Engineer: The binder covers a patch of strands and loops on a bacterial ChrR-like cupin domain-containing protein, where isoleucines and prolines lie among several arginines.

The target sequence is: MFQPTGLTPVSFESCEAIAIGPGCTRRDLPSRPGVRVWIVEMAPGSEWPRVDRHGEGGEDVFVLDGEVIEGDERFGVGTYLHFDPDSRHRPRTETGVRLIGFNLL

The starting design, a helical minibinder of 87 residues, is: MKLLDKLEKFIKEKQSKKVYNRFIEKKEEIKEDLLELYEDIKKNPENIMMNMYNILEELGVEEQATTKFLNEKREELIEVVKEALKQ

Here is the predicted structure of the unmutated complex.
């Protein structure tokens, strides 16, 4: 049996949540320098507090549960959303949604 | 403004000199950003949490320190916003 080295397992539920906006919570996960890894949960009927603009590192998002709405399109569980540098969006949800995301800093 | 004073105190007391120097360099920009978002904050004072998170991230404050500050100061930050709205 091979024992892993350098492994730091963390349940996202053990990471402290920030109520980042009405109905919106953010949890930051441990990550290496230069990358932010996060869980966002949005309650049913909520919307991100303002237009979100991504920096030079863009953003990669994966839908873990529920459905996120971007403009007039809906994306459910298993959808990967890649945002180019300097992209802008304001996500909302009718069902509630859980997202995992990655930002290069 | 009271928000800037609270932010400065946190950074000076709890963060590295590099983060503090970056705050001083960006202080007027941060003030203007907070003022420009005033209408959104007026509608929902809790929206200050997103604005403060983004400011702390840009200054290079670590995630856990950001979380601790924002959760510990949530009521205080929201109250300062509500008081500013009376003026």
């Amino acid at each position: 049996m091979f024992q892993p080295t350098g492994l730091t397992p963390v349940s996202f539920e053990s990471c402290e949540a920030i109520a980042i906006g009405p109905g919106c919570t953010r949890r930051d996960l441990p990550s290496r320098p230069g990358v932010r890894v996060w869980i966002v949960e949005m309650a049913p009927g909520s919307e991100w507090p303002r237009v979100d603009r991504h920096g030079e590192g863009g953003e990669d998002v994966f839908v873990l549960d529920g459905e996120v709405i971007e403009g007039d399109e809906r994306f459910g569980v298993g959808t990967y959303l890649h945002f180019d540098p300097d992209s802008r969006h304001r996500p909302r949800t009718e069902t509630g949604v859980r997202l995992i995301g990655f930002n290069l800093l | 403004m009271k928000l800037l004073d609270k932010l400065e105190k946190f950074i000076k007391e709890k963060q590295s000199k590099k983060v503090y120097n970056r705050f001083i360099e960006k202080k007027e920009e941060i003030k203007e950003d907070l003022l420009e978002l005033y209408e959104d904050i007026k509608k929902n004072p809790e929206n200050i949490m997103m604005n403060m998170y983004n400011i702390l991230e840009e200054l290079g404050v670590e995630e856990q320190a950001t979380t601790k500050f924002l959760n510990e100061k949530r009521e205080e930050l929201i109250e300062v916003v509500k008081e500013a709205l009376k003026q």

Analyst: Every structure and every change in binding we discuss is predicted, and none is measured.

Engineer: The first round is T67→M/N71→Y, in binder helix 4. T67 rests against target E16 and I18, while N71 hydrogen-bonds to target E16 and the A17 backbone. Is the binder predicted to engage more strongly?

Analyst: No, far less strongly, and the model finds no reliable placement for it. The larger side chains may not fit, though the pair cannot tell us which is responsible.

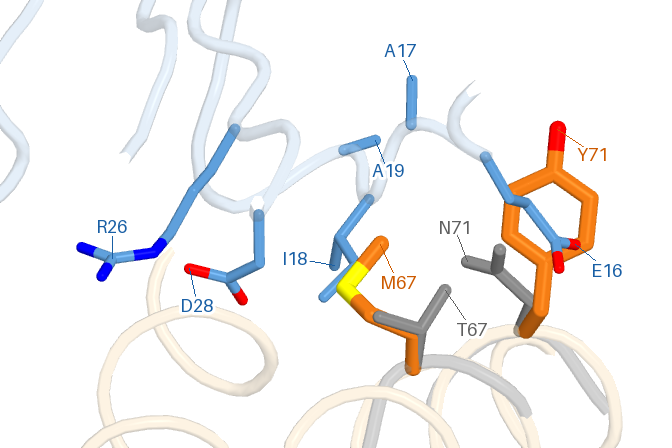
T67→M/N71→Y laid onto the earlier pose near target E16, A17 and I18, with old side chains gray, new ones orange and target residues blue. Dashes in these pictures mark polar contacts in a single prediction; the text goes by what most predictions agree on, which may be fewer bonds.

Engineer: Binder M50, in helix 3, touches target I20, W48 and P49 and shares a backbone hydrogen bond with I20. The backbone of binder loop residue V61 bonds to target R36. How does M50→A/V61→E affect the favourability of binding?

Analyst: It is predicted to fall sharply, again with no dependable bound structure. Lost packing or a disturbed loop could each be the cause.

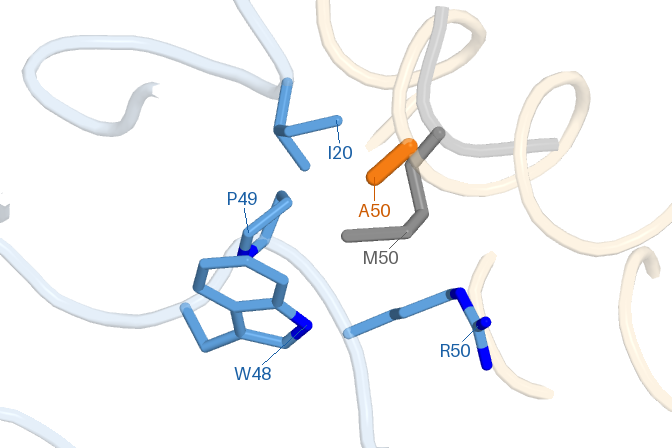
M50→A beside target I20, W48, P49 and R50.

Engineer: Could L37→N/E58→D boost affinity? L37, in helix 2, leans on target R50, while E58, in helix 3, has no lasting contact.

Analyst: Yes, predicted binding improves, and both swaps carry forward. N37 still meets target R50, and D58 stays out of contact. Binder D33 and E36 gain salt bridges to target R50, and binder D40 to target R90, although two hydrogen bonds to target R36 disappear. Helix 2 may now present its acids better, but neither swap is isolated.

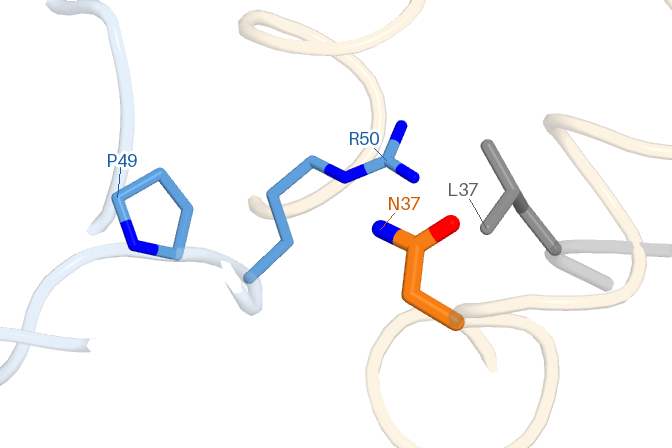
L37→N beside target P49 and R50.

Engineer: K68, in binder helix 4, only grazes target E16. Will K68→H strengthen engagement?

Analyst: Yes, in the prediction, and this becomes the best design so far. Histidine also just grazes E16, so the contacts do not explain the gain.

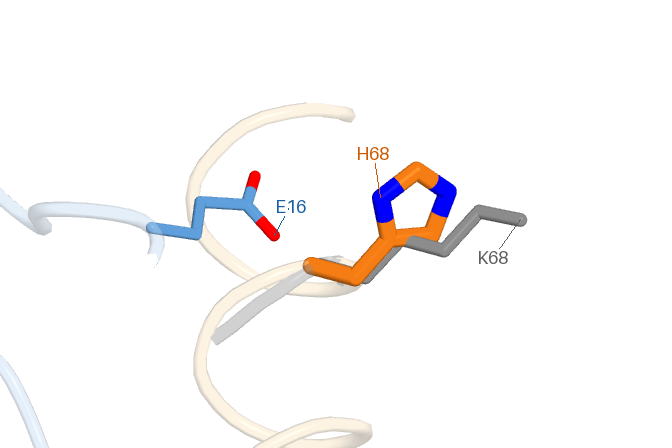
K68→H beside target E16.

Engineer: Binder M50 now touches target I20, W48, P49 and R50. E63, in helix 4, lies against target D28 and forms a salt bridge with target R36. What does M50→A/E63→P do to the favourability of binding?

Analyst: It is computed to rise, so both swaps stay. A50 keeps the backbone bond and loses only the W48 contact. P63 touches target D28 and R36 without the bridge. Proline may suit the start of the helix or relieve repulsion from D28, though the credit belongs to the pair. Since alanine is tolerated here, V61→E looks the likelier culprit earlier.

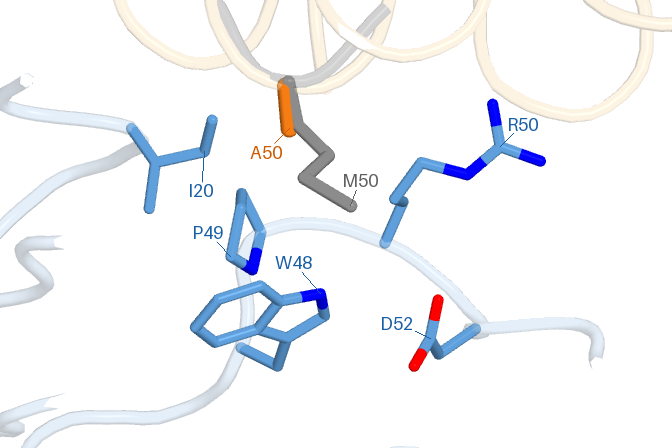
M50→A among target I20, W48, P49, R50 and D52.

Engineer: Could A50→V raise affinity, given that this alanine sits against target I20, P49 and R50?

Analyst: No, predicted binding stays level, and alanine remains. Valine keeps the same partners and backbone bond, suggesting there is room for its extra carbons but little to gain.

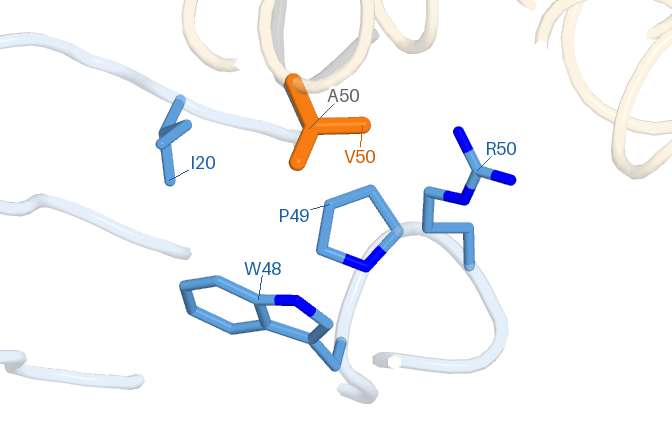
A50→V beside target I20, W48, P49 and R50.

Engineer: Binder N37 rests on target R50. Will N37→D give a stronger hold?

Analyst: No, the modelled hold is about the same, so N37 stays. Aspartate forms salt bridges with target R50 and R53, but binder D33 and N51 lose their links to R50. The gains and losses may cancel.

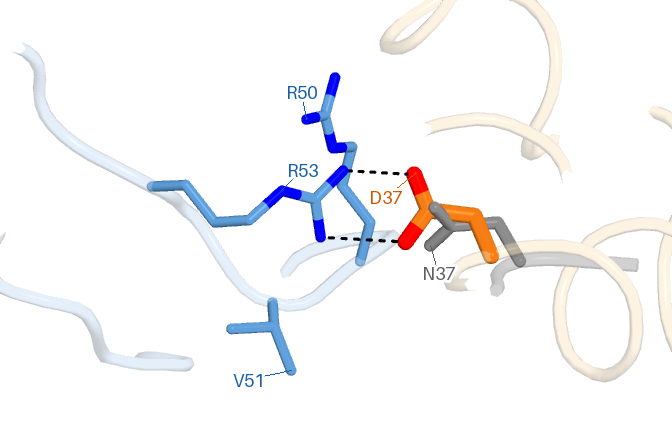
N37→D beside target R50, V51 and R53.

Engineer: N51, in helix 3, hydrogen-bonds to target R50, and R74, in helix 4, to the backbone of target A19. How does binding respond to N51→D/R74→S?

Analyst: It is predicted to become less favourable. D51 makes a salt bridge with target R50, but S74 has no stable contact. Serine is probably too short to reach A19, and the new bridge apparently does not compensate.

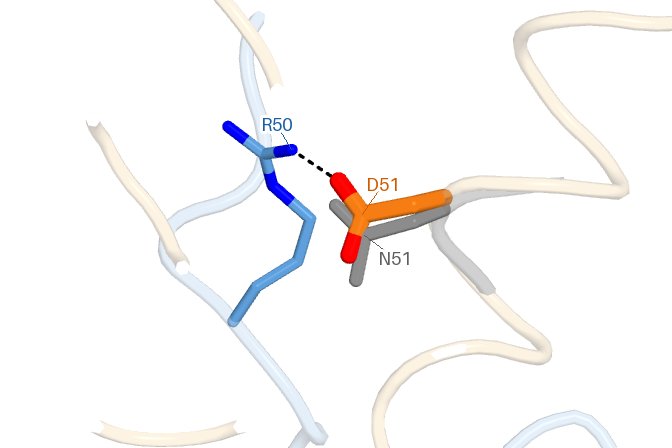
N51→D beside target R50.

Engineer: Could A50→Y/R74→L boost binding? It replaces the alanine against target I20, P49 and R50, and the arginine bonded to target A19.

Analyst: No, expected binding is far weaker, with no trustworthy placement. Tyrosine may crowd a close backbone approach, and leucine's side chain cannot donate a hydrogen bond. Either could contribute.

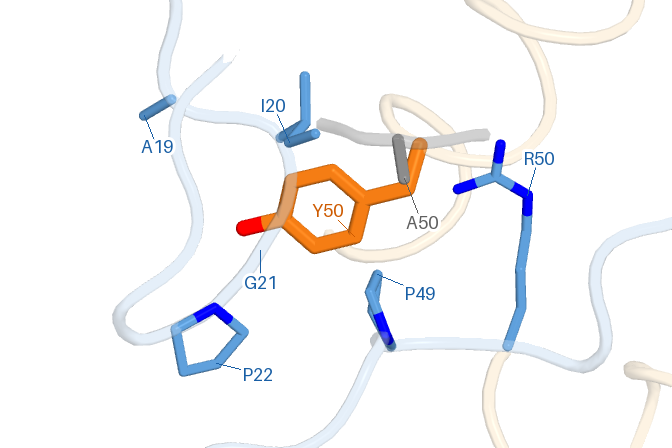
A50→Y near target I20, G21, P22, P49 and R50.

Engineer: Will A50→G, at that same contact with target I20, P49 and R50, let the binder engage more strongly?

Analyst: No, far less strongly, by prediction. Glycine retains the backbone bond but loses all three packing contacts, and binder Y53 comes away from target I20. Alanine's methyl group probably both fills space and steadies the helix.

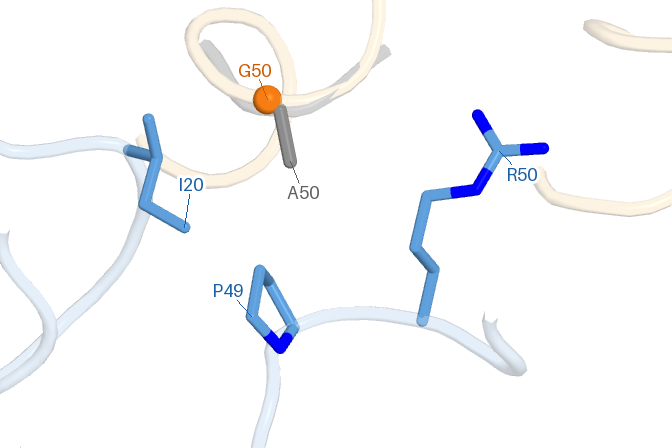
A50→G beside target I20, P49 and R50.

Engineer: Binder E36, in helix 2, forms a salt bridge with target R53, and M49, in helix 3, covers target I18 and I20. How does E36→Q/M49→L affect favourability?

Analyst: It goes down in the model. Q36 holds no steady partner, and L49 reaches only I20. The missing charge, the shorter reach or both could account for it.

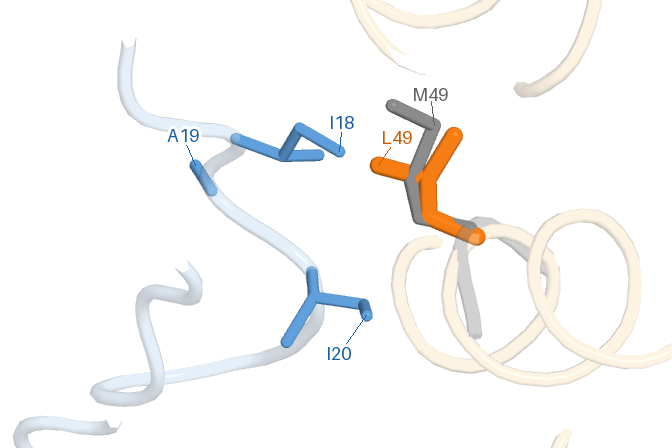
M49→L beside target I18, A19 and I20.

Engineer: N54, in helix 3, only brushes target R50, while binder R74 bonds to target A19. Could N54→K/R74→S improve affinity?

Analyst: No, predicted affinity falls. K54 settles against target R50, while S74 again loses the backbone bond. That loss is a plausible cause, though placing lysine beside arginine may also cost something.

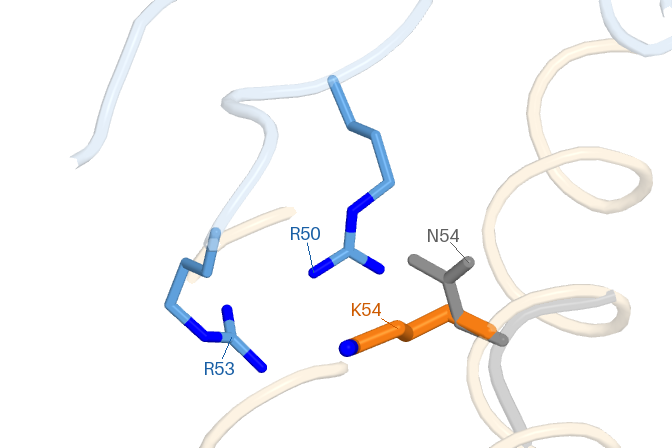
N54→K near target R50 and R53.

Engineer: Binder N71 hydrogen-bonds to target E16 and the A17 backbone. Will N71→S tighten the interaction?

Analyst: No, it is predicted to be far weaker. Serine scarcely reaches target E16, A17 or I18, and new hydrogen bonds elsewhere do not rescue it. Asparagine's amide seems to have the length and geometry to serve both partners.

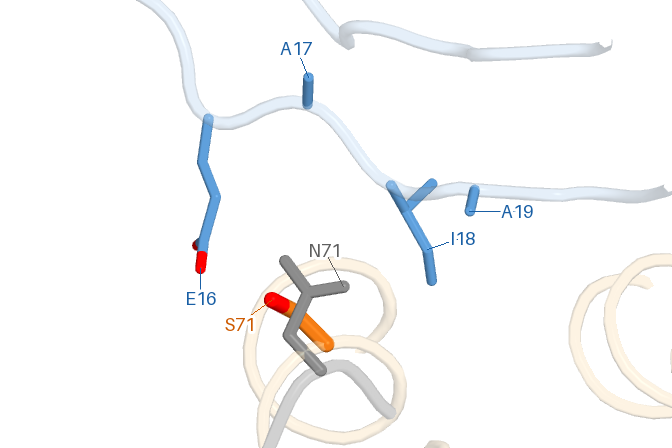
N71→S beside target E16, A17, I18 and A19.

Engineer: N47, in helix 3, sits against target P22 and P49. How favourable is binding with N47→Y/R74→N, which also replaces the partner of target A19?

Analyst: Less favourable than for the best design so far, as computed. Y47 touches the same prolines, and N74 makes no lasting contact. Asparagine can donate hydrogen bonds, so what it lacks here is probably arginine's reach.

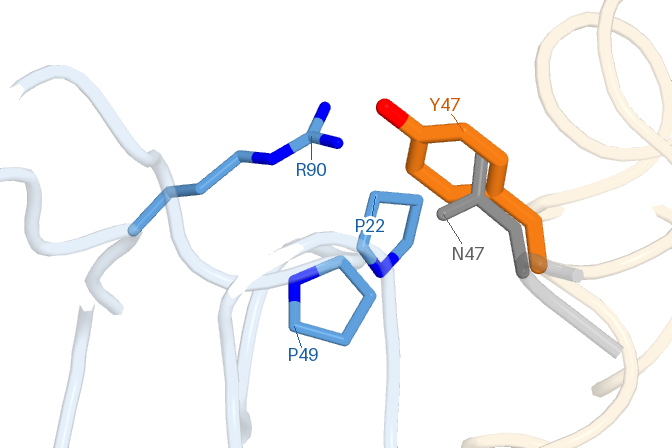
N47→Y near target P22, P49 and R90.

Engineer: Binder Y53, in helix 3, lies on target I20 and R26 and hydrogen-bonds to target R26 and D28. Binder R74 holds target A19. Could Y53→R/R74→L boost binding?

Analyst: No, predicted binding drops steeply, and the binder shifts position. The new arginine touches target I18 but brings its positive charge close to target R26, while L74 loses contact. Repulsion and lost hydrogen bonds probably combine.

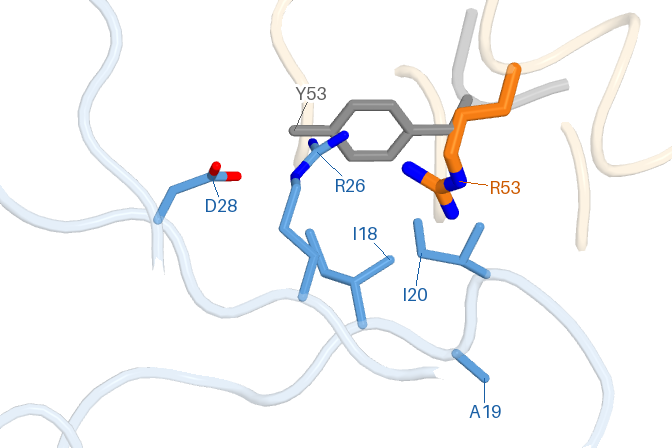
Y53→R among target I18, I20, R26 and D28.

Engineer: Binder P63 rests on target D28 and R36, and binder N71 bonds to target E16 and A17. Will P63→Q/N71→F make engagement stronger?

Analyst: No, far weaker in the model. Q63 adds a hydrogen bond to D28, but F71 merely leans on E16. Given the serine result, losing asparagine's two bonds is the likelier cause.

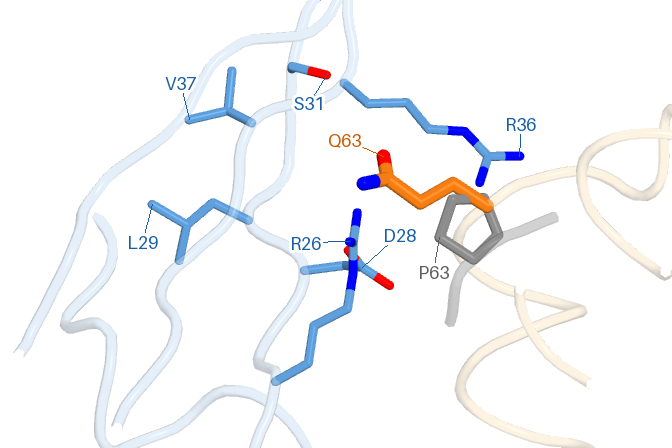
P63→Q near target R26, D28 and R36.

Engineer: Binder loop residue E62 just skims target R36, as binder H68 does target E16. How does E62→D/H68→K change favourability?

Analyst: It is predicted to be about unchanged, and neither swap is kept. D62 still skims R36, and K68 has no regular contact. Restoring lysine carries no clear cost in this pairing, so histidine's earlier advantage may depend on its surroundings.

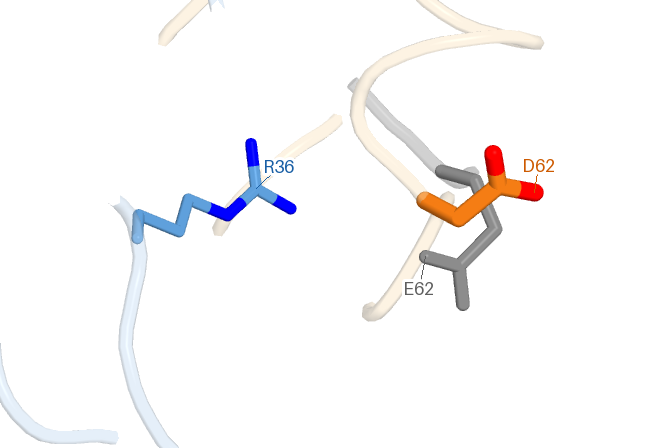
E62→D beside target R36.

Engineer: In binder helix 3, N54 brushes target R50 and E57 forms a salt bridge with target R36. Could N54→S/E57→G increase affinity?

Analyst: No, it is expected to decrease. S54 remains marginal, G57 loses the bridge, and binder N51 loses its bond to target R50. Besides removing a charge, glycine may loosen the helix.

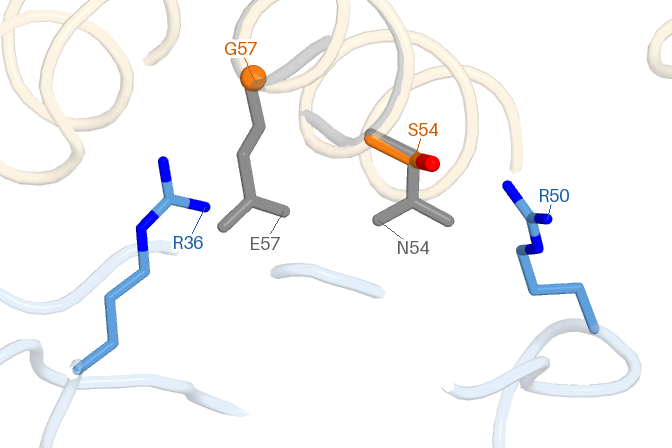
N54→S/E57→G near target R36 and R50.

Engineer: Will N71→H, replacing the amide bonded to target E16 and A17, let the binder hold more strongly?

Analyst: No, the predicted hold is far weaker. Histidine touches E16 but makes neither hydrogen bond. Polarity alone appears insufficient without asparagine's shape.

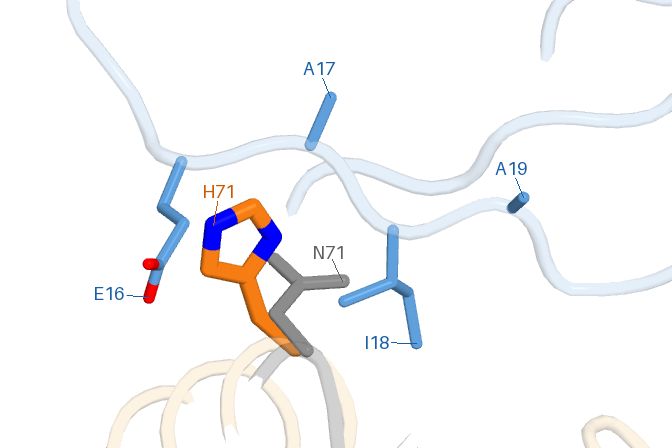
N71→H beside target E16, A17, I18 and A19.

Engineer: Which design ranks highest overall?

Analyst: The one carrying L37→N/M50→A/E58→D/E63→P/K68→H. It is predicted to bind far better than the start, with a confidently modelled interface.

Its sequence is: MKLLDKLEKFIKEKQSKKVYNRFIEKKEEIKEDLLENYEDIKKNPENIMANMYNILEDLGVEPQATTHFLNEKREELIEVVKEALKQ

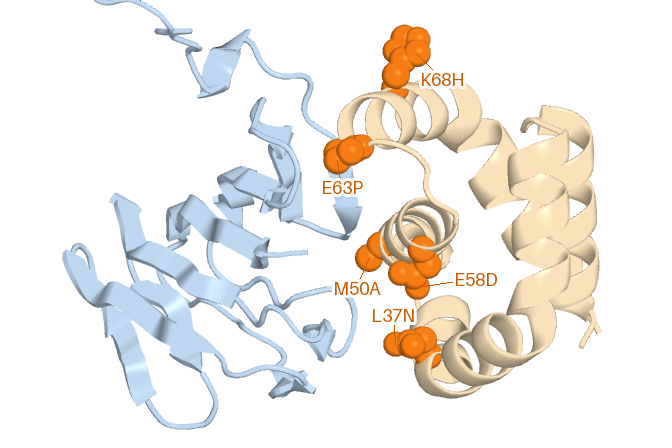
The whole final complex, with the target pale blue, the binder pale orange and side chains that differ from the start as orange spheres.

Engineer: What does this target want from a binder?

Analyst: The predictions favour precise hydrogen bonding along target E16 to I20. Binder N71 is the clearest case, since serine and histidine each fare far worse alone. The long R74 side chain, reaching the target A19 backbone, also looks valuable, although it is only ever replaced alongside another swap.

At binder position 50, they favour a small nonpolar side chain, alanine or valine, packed beside the backbone bond to target I20. Binder M49, Y53, T67 and L70 cover target I18 and I20, with Y53 also bonding to target R26 and D28. Around this centre, binder acids D33, E36, D40 and E57 pair with the target's arginines, though an extra acid at position 37 adds no predicted benefit.

The predictions argue against glycine at position 50 and against replacing N71. With less certainty, because the swaps come in pairs, they also discourage a bulky ring at 50, a positive charge facing target R26, a shorter side chain at 74, and removing the acids at binder positions 36 and 57.